The starting design is a nanobody modelled against a lipocalin-like protein from Algoriphagus. Its CDR1 runs along a target strand, CDR2 rests on an aromatic patch, and CDR3 joins the framework around a target loop. All structures and outcomes here come from computer prediction, with each effect judged by comparing modelled interfaces and nothing measured.

Target sequence: MRFIGIMILVLFVLSSCDREDDLPFELTAEGLVGTWEQYQYRGSTGIEKFETEYESTGKTITFFSDGEWESVDFFECDEGEYSVTDQILTMIFQCDDPVKTQLFRLKREKDQLIISPSCFEGCFYVFKKI

Starting binder: QVQLQESGGGLVQPGGSLRLSCIASGRTFLIQDMGWFRQVPGKERTFVSGISGAIGLTYYVNSVKGRFTISRDRAKNTVYLQMNSLKPEDTAVYYCAAIVAPGWGTYWGQGTQVTVSS

Here is the predicted structure of the unmutated complex.
């Protein structure tokens, strides 16, 4: 993990750029519309936390304005319907009979969307809009 | 509302293999995640492996990576833990667990004993 070098650079940036790149999206169905690529996974084994390298994965989720979604290489079922209420993303997976429903917590870190399914130890999928 | 039943535990020699199974019944369409924990007498229950319900992403505690493989049969609501290259420190009661929405509660099976001893 390259935290020392990054921390030094962050300190220099914080003194000069605290407001200029803040173009957030809202954690609503409307704010999610578009295509998002996974850039990182953050996890835990209870005591130990870990993160993957921050990099393009080619794994995407697209949220459409009509309440449908599609994915590439992220979900086993690649299509369905979604809604957002109180920063909870509800996704219906159309490939299953009966259909399955999954709930995800949403969080924003600057321009990054974090989607968190329920996991025993914490699972955080970090996305950037493309 | 969700019941979990483990099977496949037993006694094996170091280097051996076992395959655990966990079948879920009841309101299984609400299951968000399934996985395995283990407990050694006198210690707290610890995470071993999980598989994300919709994503199918598998994840493991470091001590079992490369030796244990979690998998599932979605149609049968069954999760498996293939345990290879078993070591004496893998000796524990293994519990199947499921996270169920809404409420995010965890449901547990009764446990199955795995003993690795010569």
């Amino acid at each position: 993990m390259r935290f020392i070098g990054i921390m030094i650079l962050v300190l220099f940036v914080l003194s000069s750029c605290d407001r200029e790149d803040d173009l957030p999206f809202e954690l609503t169905a409307e704010g999610l519309v578009g295509t998002w690529e996974q850039y990182q996974y953050r996890g835990s084994t209870g005591i130990e936390k870990f993160e993957t390298e921050y990099e393009s994965t080619g794994k995407t989720i697209t949220f459409f304005s009509d309440g449908e979604w599609e994915s590439v290489d992220f979900f086993e079922c690649d299509e369905g319907e979604y809604s957002v209420t109180d920063q909870i993303l509800t996704m219906i997976f159309q490939c299953d009979d009966p259909v399955k429903t999954q709930l995800f917590r949403l969080k924003r870190e600057k321009d990054q969307l974090i989607i968190s399914p329920s996991c025993f130890e914490g699972c955080f999928y970090v996305f950037k809009k493309i | 509302q969700v019941q979990l039943q483990e099977s496949g535990g037993g006694l094996v020699q170091p280097g051996g293999s076992l395959r655990l199974s966990c079948i879920a019944s009841g309101r299984t369409f609400l299951i968000q995640d399934m996985g395995w924990f283990r407990q050694v007498p006198g210690k707290e229950r610890t995470f071993v492996s999980g598989i994300s319900g919709a994503i199918g992403l598998t994840y493991y505690v470091n001590s079992v990576k490369g030796r244990f493989t979690i998998s599932r049969d979605r149609a049968k609501n069954t999760v498996y833990l293939q345990m290879n290259s078993l070591k004496p420190e893998d000796t524990a009661v293994y519990y199947c667990a499921a996270i169920v929405a809404p409420g995010w509660g965890t449901y547990w099976g009764q446990g199955t004993q795995v003993t690795v001893s010569s």

Numbering is sequential along each chain, with no antibody scheme. Replacements are always in the binder, and each round is compared with the reference, the best design so far.

Problem: G35->F and A98->V enlarge residues that graze target F120, while Y59->F removes the hydroxyl from a ring lying against target C119 and C123. Is predicted binding better, worse or the same?

Solution: Much worse, with no reliable pose. The added bulk may crowd target F120, though any of the three could be responsible.

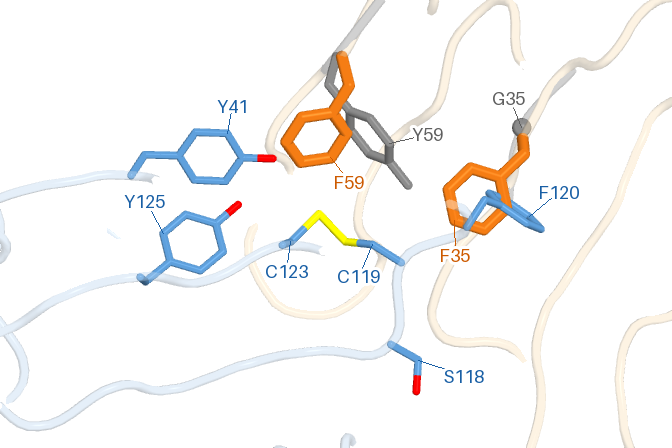
Y59->F and G35->F are overlaid on the reference pose near target C119, F120 and C123, with old side chains gray, new ones orange and target residues blue. In every panel, a dashed line is a polar contact in that particular model; some don't hold up in repeat predictions, and the text doesn't count them.

Problem: D33->S, G35->S and I99->F alter three neighbours of target F120, of which I99 also touches target S118 and C119. Does the modelled complex tighten or loosen?

Solution: It loosens greatly, and the binder finds no settled position. The fit around this target loop may tolerate little reshaping.

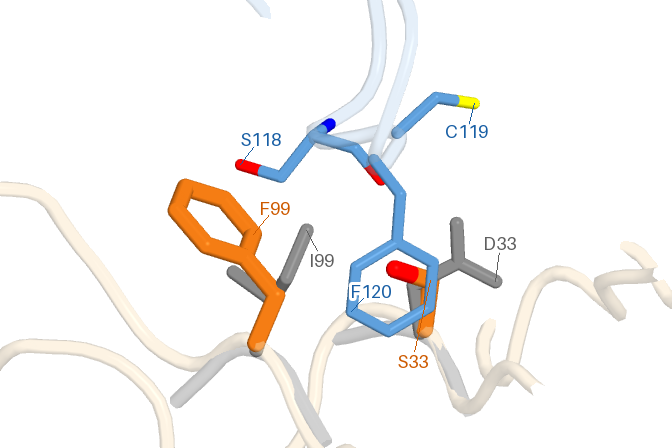
I99->F and D33->S are overlaid on the reference pose beside target S118, C119 and F120.

Problem: G35->S comes with A54->D and Y59->H. Binder G35 skims target F120, A54 nestles against target F75, F93 and Q102, and Y59 covers target C119 and C123. Is the variant predicted to bind more or less avidly?

Solution: Far less avidly, with its placement uncertain. Burying a carboxylate beside aromatic rings is one plausible cost.

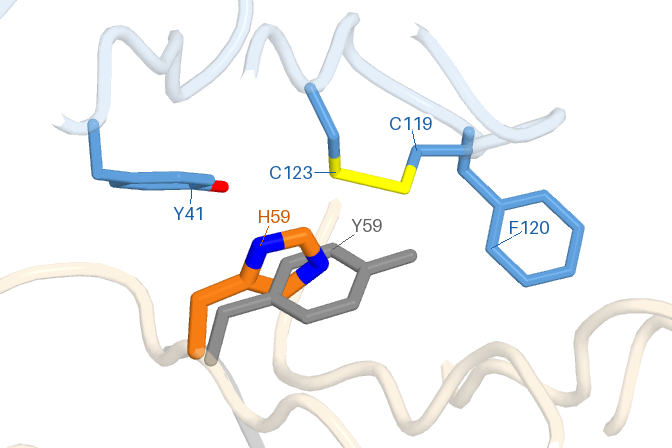
Y59->H is overlaid on the reference pose near target Y41, C119 and C123.

Problem: Next come I31->L, Q32->L and G56->D. The I31 backbone hydrogen-bonds to target Q102, Q32 bonds to the backbone of target T101 and L103, and G56 brushes target E76. Does the modelled binder attach better?

Solution: No, much less well, and no convincing pose emerges. Leucine cannot make glutamine's side-chain hydrogen bonds, and aspartate may repel target E76.

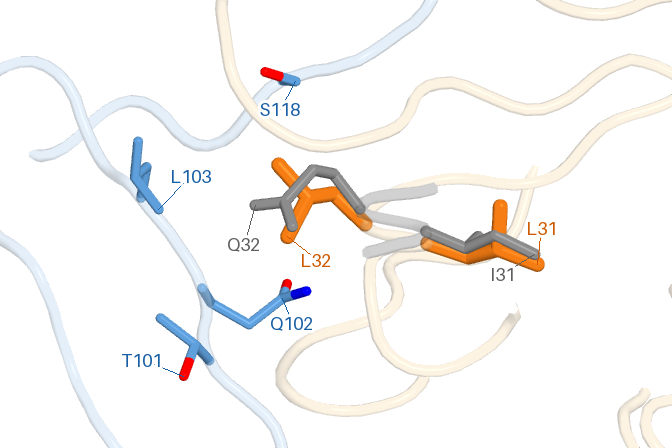
Q32->L and I31->L are overlaid on the reference pose along target T101, Q102 and L103.

Problem: D33->N neutralizes a residue touching target F120, and A54->H puts a ring where a methyl meets target F75, F93 and Q102. What happens to predicted binding?

Solution: It falls steeply, leaving no dependable pose. Histidine may be too large here, although the lost charge could also matter.

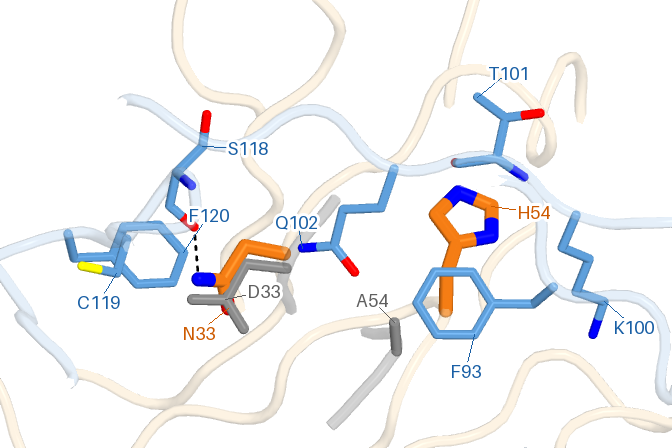
A54->H and D33->N are shown with target F93, Q102 and F120.

Problem: F29->W and G53->I enlarge residues at the fringe, F29 just reaching target T101 and G53 skimming target E76 and Q102. Is predicted binding better, worse or the same?

Solution: About the same, so the reference stays. Neither new side chain holds a lasting target contact, which probably explains the indifference.

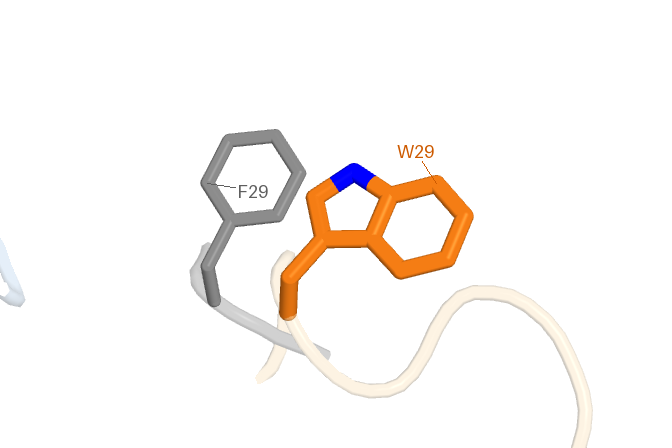
F29->W is shown with no target residue close enough to draw.

Problem: A54->R and L57->E bring charges where alanine meets target F75, F93 and Q102 and leucine meets target Y41 and Y125. Does the modelled complex tighten or loosen?

Solution: It loosens sharply, with no trustworthy pose. These largely aromatic surfaces probably offer little compensation for stripping water from charged groups.

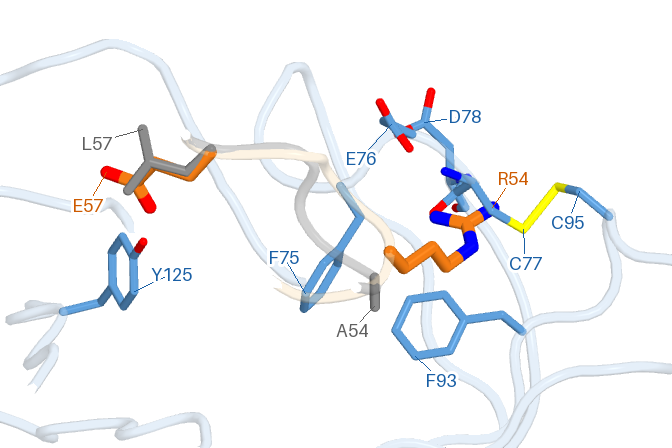
A54->R and L57->E are overlaid on the reference pose near target F75, F93 and Y125.

Problem: A54->G removes the methyl against target F75, F93 and Q102, while G56->K adds a long cation where glycine brushes target E76. Is predicted binding more or less avid?

Solution: Far more avid, and this becomes the reference. Binder G54 keeps its backbone bond to target Q102 and gains one to the backbone of target E76. Binder K56 forms a salt bridge with target D73, bonds backbone to backbone with target F74, and leans on target F75 and E76. Binder I55 now also reaches target F104 and P117. Together the replacements seem to seat CDR2 more closely against the acidic loop.

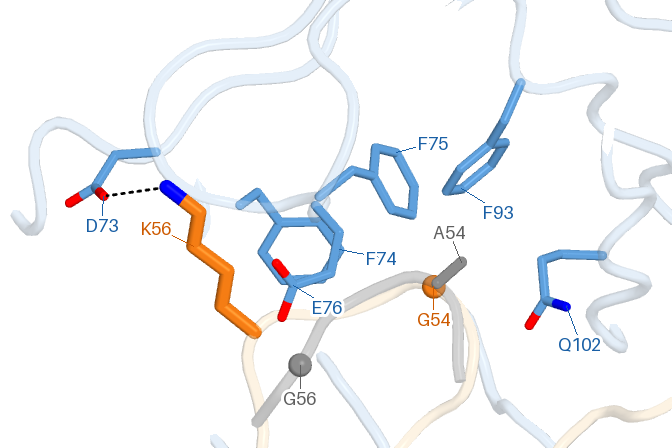
A54->G and G56->K are shown with target D73, F74, F75, E76 and Q102.

Problem: K56->N removes the charge paired with target D73. Y59->R replaces a residue that touches target C119 and C123 and bonds to the backbone of target F120. Does the modelled binder attach better?

Solution: No, about as before, and neither replacement is kept. Binder N56 retains the backbone bond to target F74, while R59 keeps the bond to target F120 and rests on target Y41 and C123. The salt bridge may be dispensable, or new contacts may offset its loss.

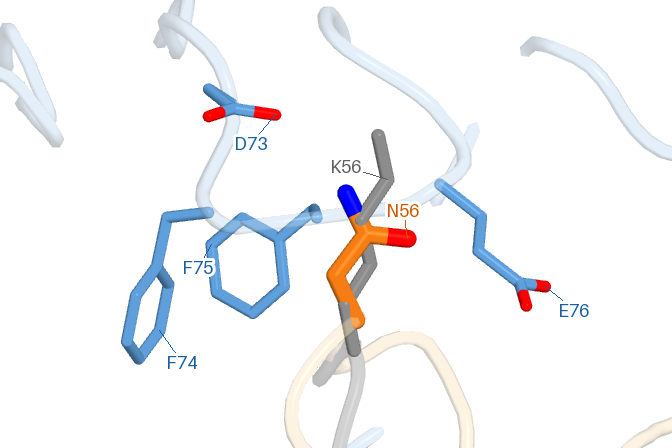
K56->N is shown beside target D73, F74, F75 and E76.

Problem: G53->A adds a methyl near target Q102, and Y59->Q removes the ring lying on target C119 and C123. What happens to predicted binding?

Solution: It goes down. Binder A53 still only grazes target Q102, while Q59 loses both the close packing and the bond to target F120. Glutamine probably fills this space less well than tyrosine or arginine.

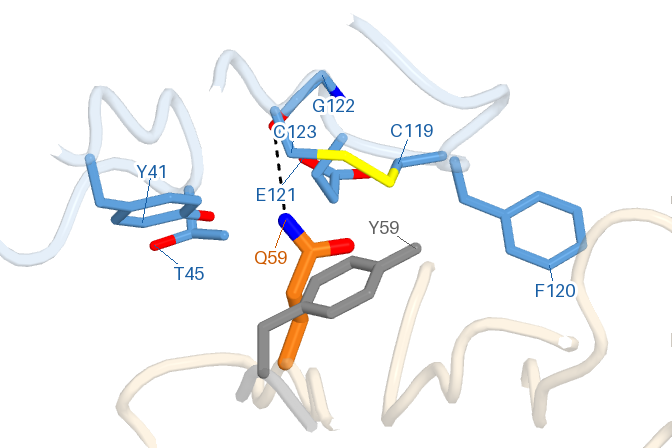
Y59->Q is shown near target Y41, C119, F120 and C123.

Problem: G53->A and G54->A add methyls near target Q102, where G54 bonds through its backbone, and K56->R changes the partner of target D73. Is predicted binding better, worse or the same?

Solution: Worse. Binder A53 makes only glancing contact, and A54 keeps the bond to target E76 but loses the one to target Q102. Binder R56 rests on target E76 without bonding to target D73 or F74, so positive charge alone appears insufficient.

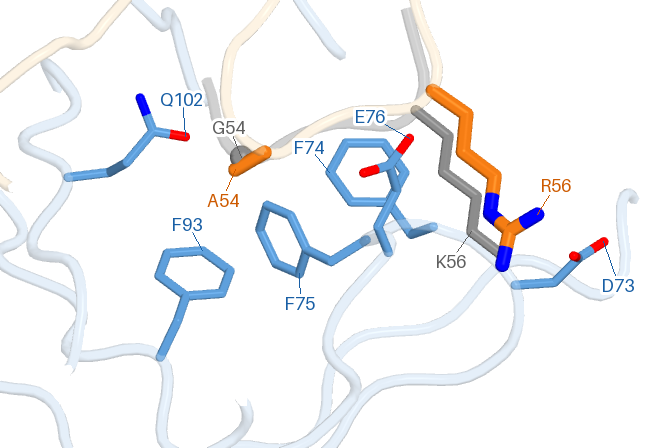
K56->R and G54->A are shown with target D73, F74, E76, F93 and Q102.

Problem: I55->V trims a residue on the target's aromatic patch, K56->L removes the salt bridge to target D73, and I99->Y enlarges a contact with target S118 and F120. Does the modelled complex tighten or loosen?

Solution: It loosens greatly, and the pose becomes uncertain. Leucine may suit the acidic loop poorly, or tyrosine may crowd target F120.

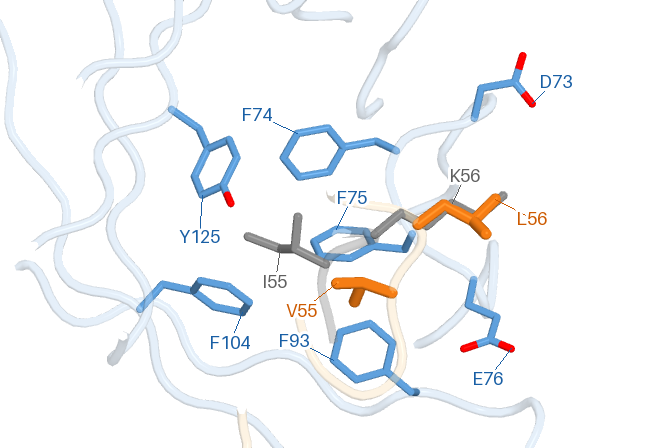
I55->V and K56->L are shown with target D73, F74, F75 and Y125.

Problem: This round makes F29->S, G53->W and W104->F. Binder F29 now bonds backbone to backbone with target T101, G53 skims target Q102, and W104 lies on target L103 and S118. Is predicted binding more or less avid?

Solution: More avid, and all three enter the reference. Binder S29 and F104 preserve their predecessors' contacts, W53 rests against target K100, and L30 gains contact with target T101. Extra packing along this strand may help, though no single replacement can claim the gain.

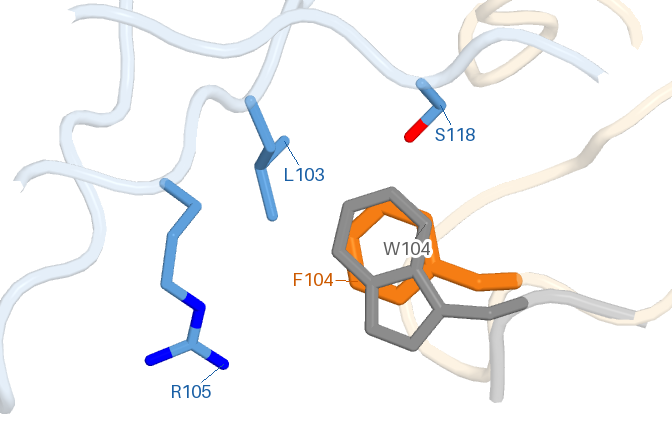
W104->F is shown beside target L103, R105 and S118.

Problem: D33->K reverses a charge against target S118 and F120, L57->A shortens a contact with target Y41, C123 and Y125, and A98->S adds a hydroxyl near target F120. Does the modelled binder attach better?

Solution: No, far less well, with no clear pose. Lysine may fit the loop badly, and alanine probably leaves a gap.

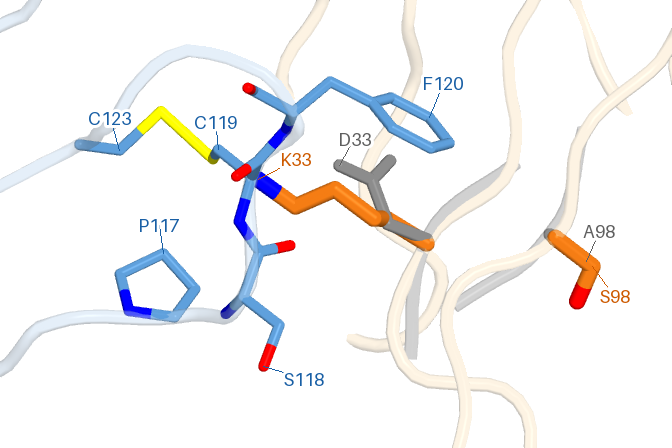
D33->K and A98->S are overlaid on the reference pose near target S118, C119 and F120.

Problem: S52->N changes a residue with no stable target contact, W53->S removes the ring on target K100, and I55->V trims the contact with target F74, F75, F104, P117 and Y125. What happens to predicted binding?

Solution: It goes up, giving a new reference. Binder N52 hydrogen-bonds to the backbone of target S118, V55 keeps all of isoleucine's partners, and S53 makes only light contact. The new bond is a plausible contributor, and tryptophan is evidently not required at binder position 53.

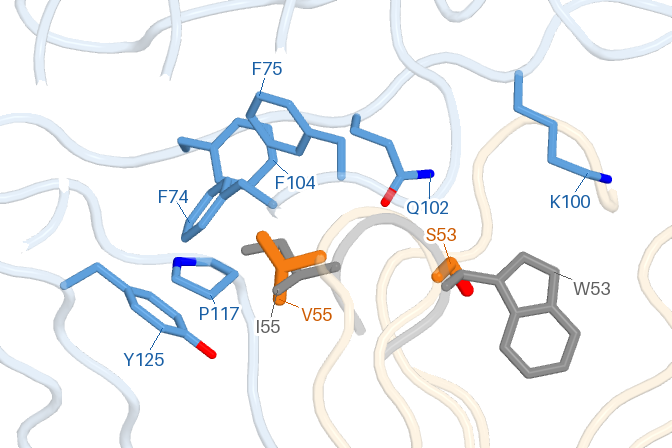
I55->V and W53->S are shown with target F74, F75, K100, F104 and Y125.

Problem: Q32->Y replaces the residue bonding to the backbone of target T101 and L103, and G54->L adds bulk where the binder backbone bonds to target E76 and Q102. Is predicted binding better, worse or the same?

Solution: Much worse. Binder Y32 loses the bond to target T101, while L54 presses on target F93 and Q102 and loses its bond to the latter. Binder S29 and I31 also lose their backbone bonds, suggesting that the bulk pushes CDR1 off the strand.

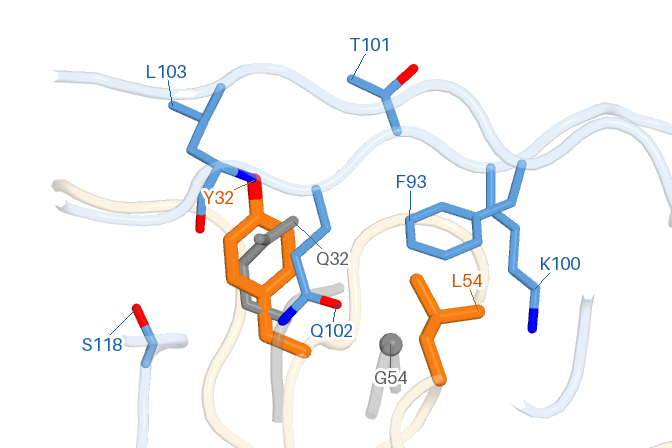
Q32->Y and G54->L are shown with target F93, T101, Q102 and L103.

Problem: N52->D charges the residue bonding to target S118, L57->N makes the contact with target Y41 and C123 polar, and A97->L enlarges a neighbour of target F120. Does the modelled complex tighten or loosen?

Solution: It loosens severely, with no credible pose. A lost hydrogen-bond donor, weaker nonpolar packing and crowding could each contribute.

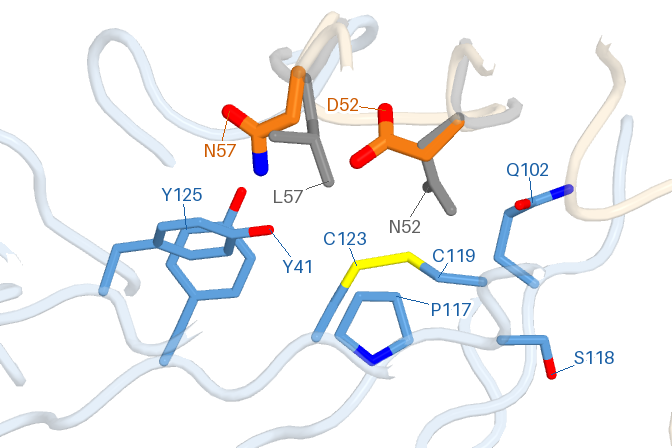
L57->N and N52->D are overlaid on the reference pose near target Y41, S118 and C123.

The best design is the reference from round 15, which has a confidently modelled interface and is predicted to bind far better than the start. It carries F29->S, S52->N, G53->S, A54->G, I55->V, G56->K and W104->F.

Final binder: QVQLQESGGGLVQPGGSLRLSCIASGRTSLIQDMGWFRQVPGKERTFVSGINSGVKLTYYVNSVKGRFTISRDRAKNTVYLQMNSLKPEDTAVYYCAAIVAPGFGTYWGQGTQVTVSS

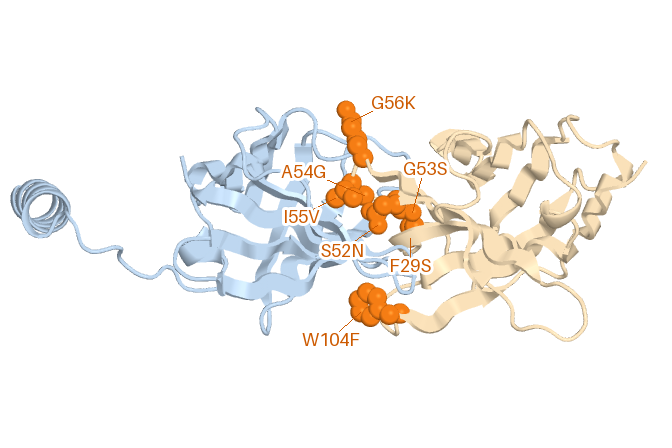
The final complex shows the target in pale blue, the binder in pale orange and the side chains that differ from the start as orange spheres.

For this target, the predictions favor a CDR2 that lies close enough for backbone hydrogen bonds. That means glycine at binder position 54, with lysine at 56 facing target D73, although asparagine there is tolerated alongside R59. They also favor valine or isoleucine at binder 55 on the aromatic patch, leucine at 57, and a large hydrogen-bonding side chain at 59. Binder Q32 and N52 supply amides to the target backbone, while D33, F37, F47, A97 and I99 surround target F120. Binder positions 29 and 53 accept varied sizes.

The predictions disfavor bulk or charge at binder 54, polar or shortened side chains at 57, loss of Q32, and reshaping around target F120. Since every round combines replacements, these preferences remain inferences.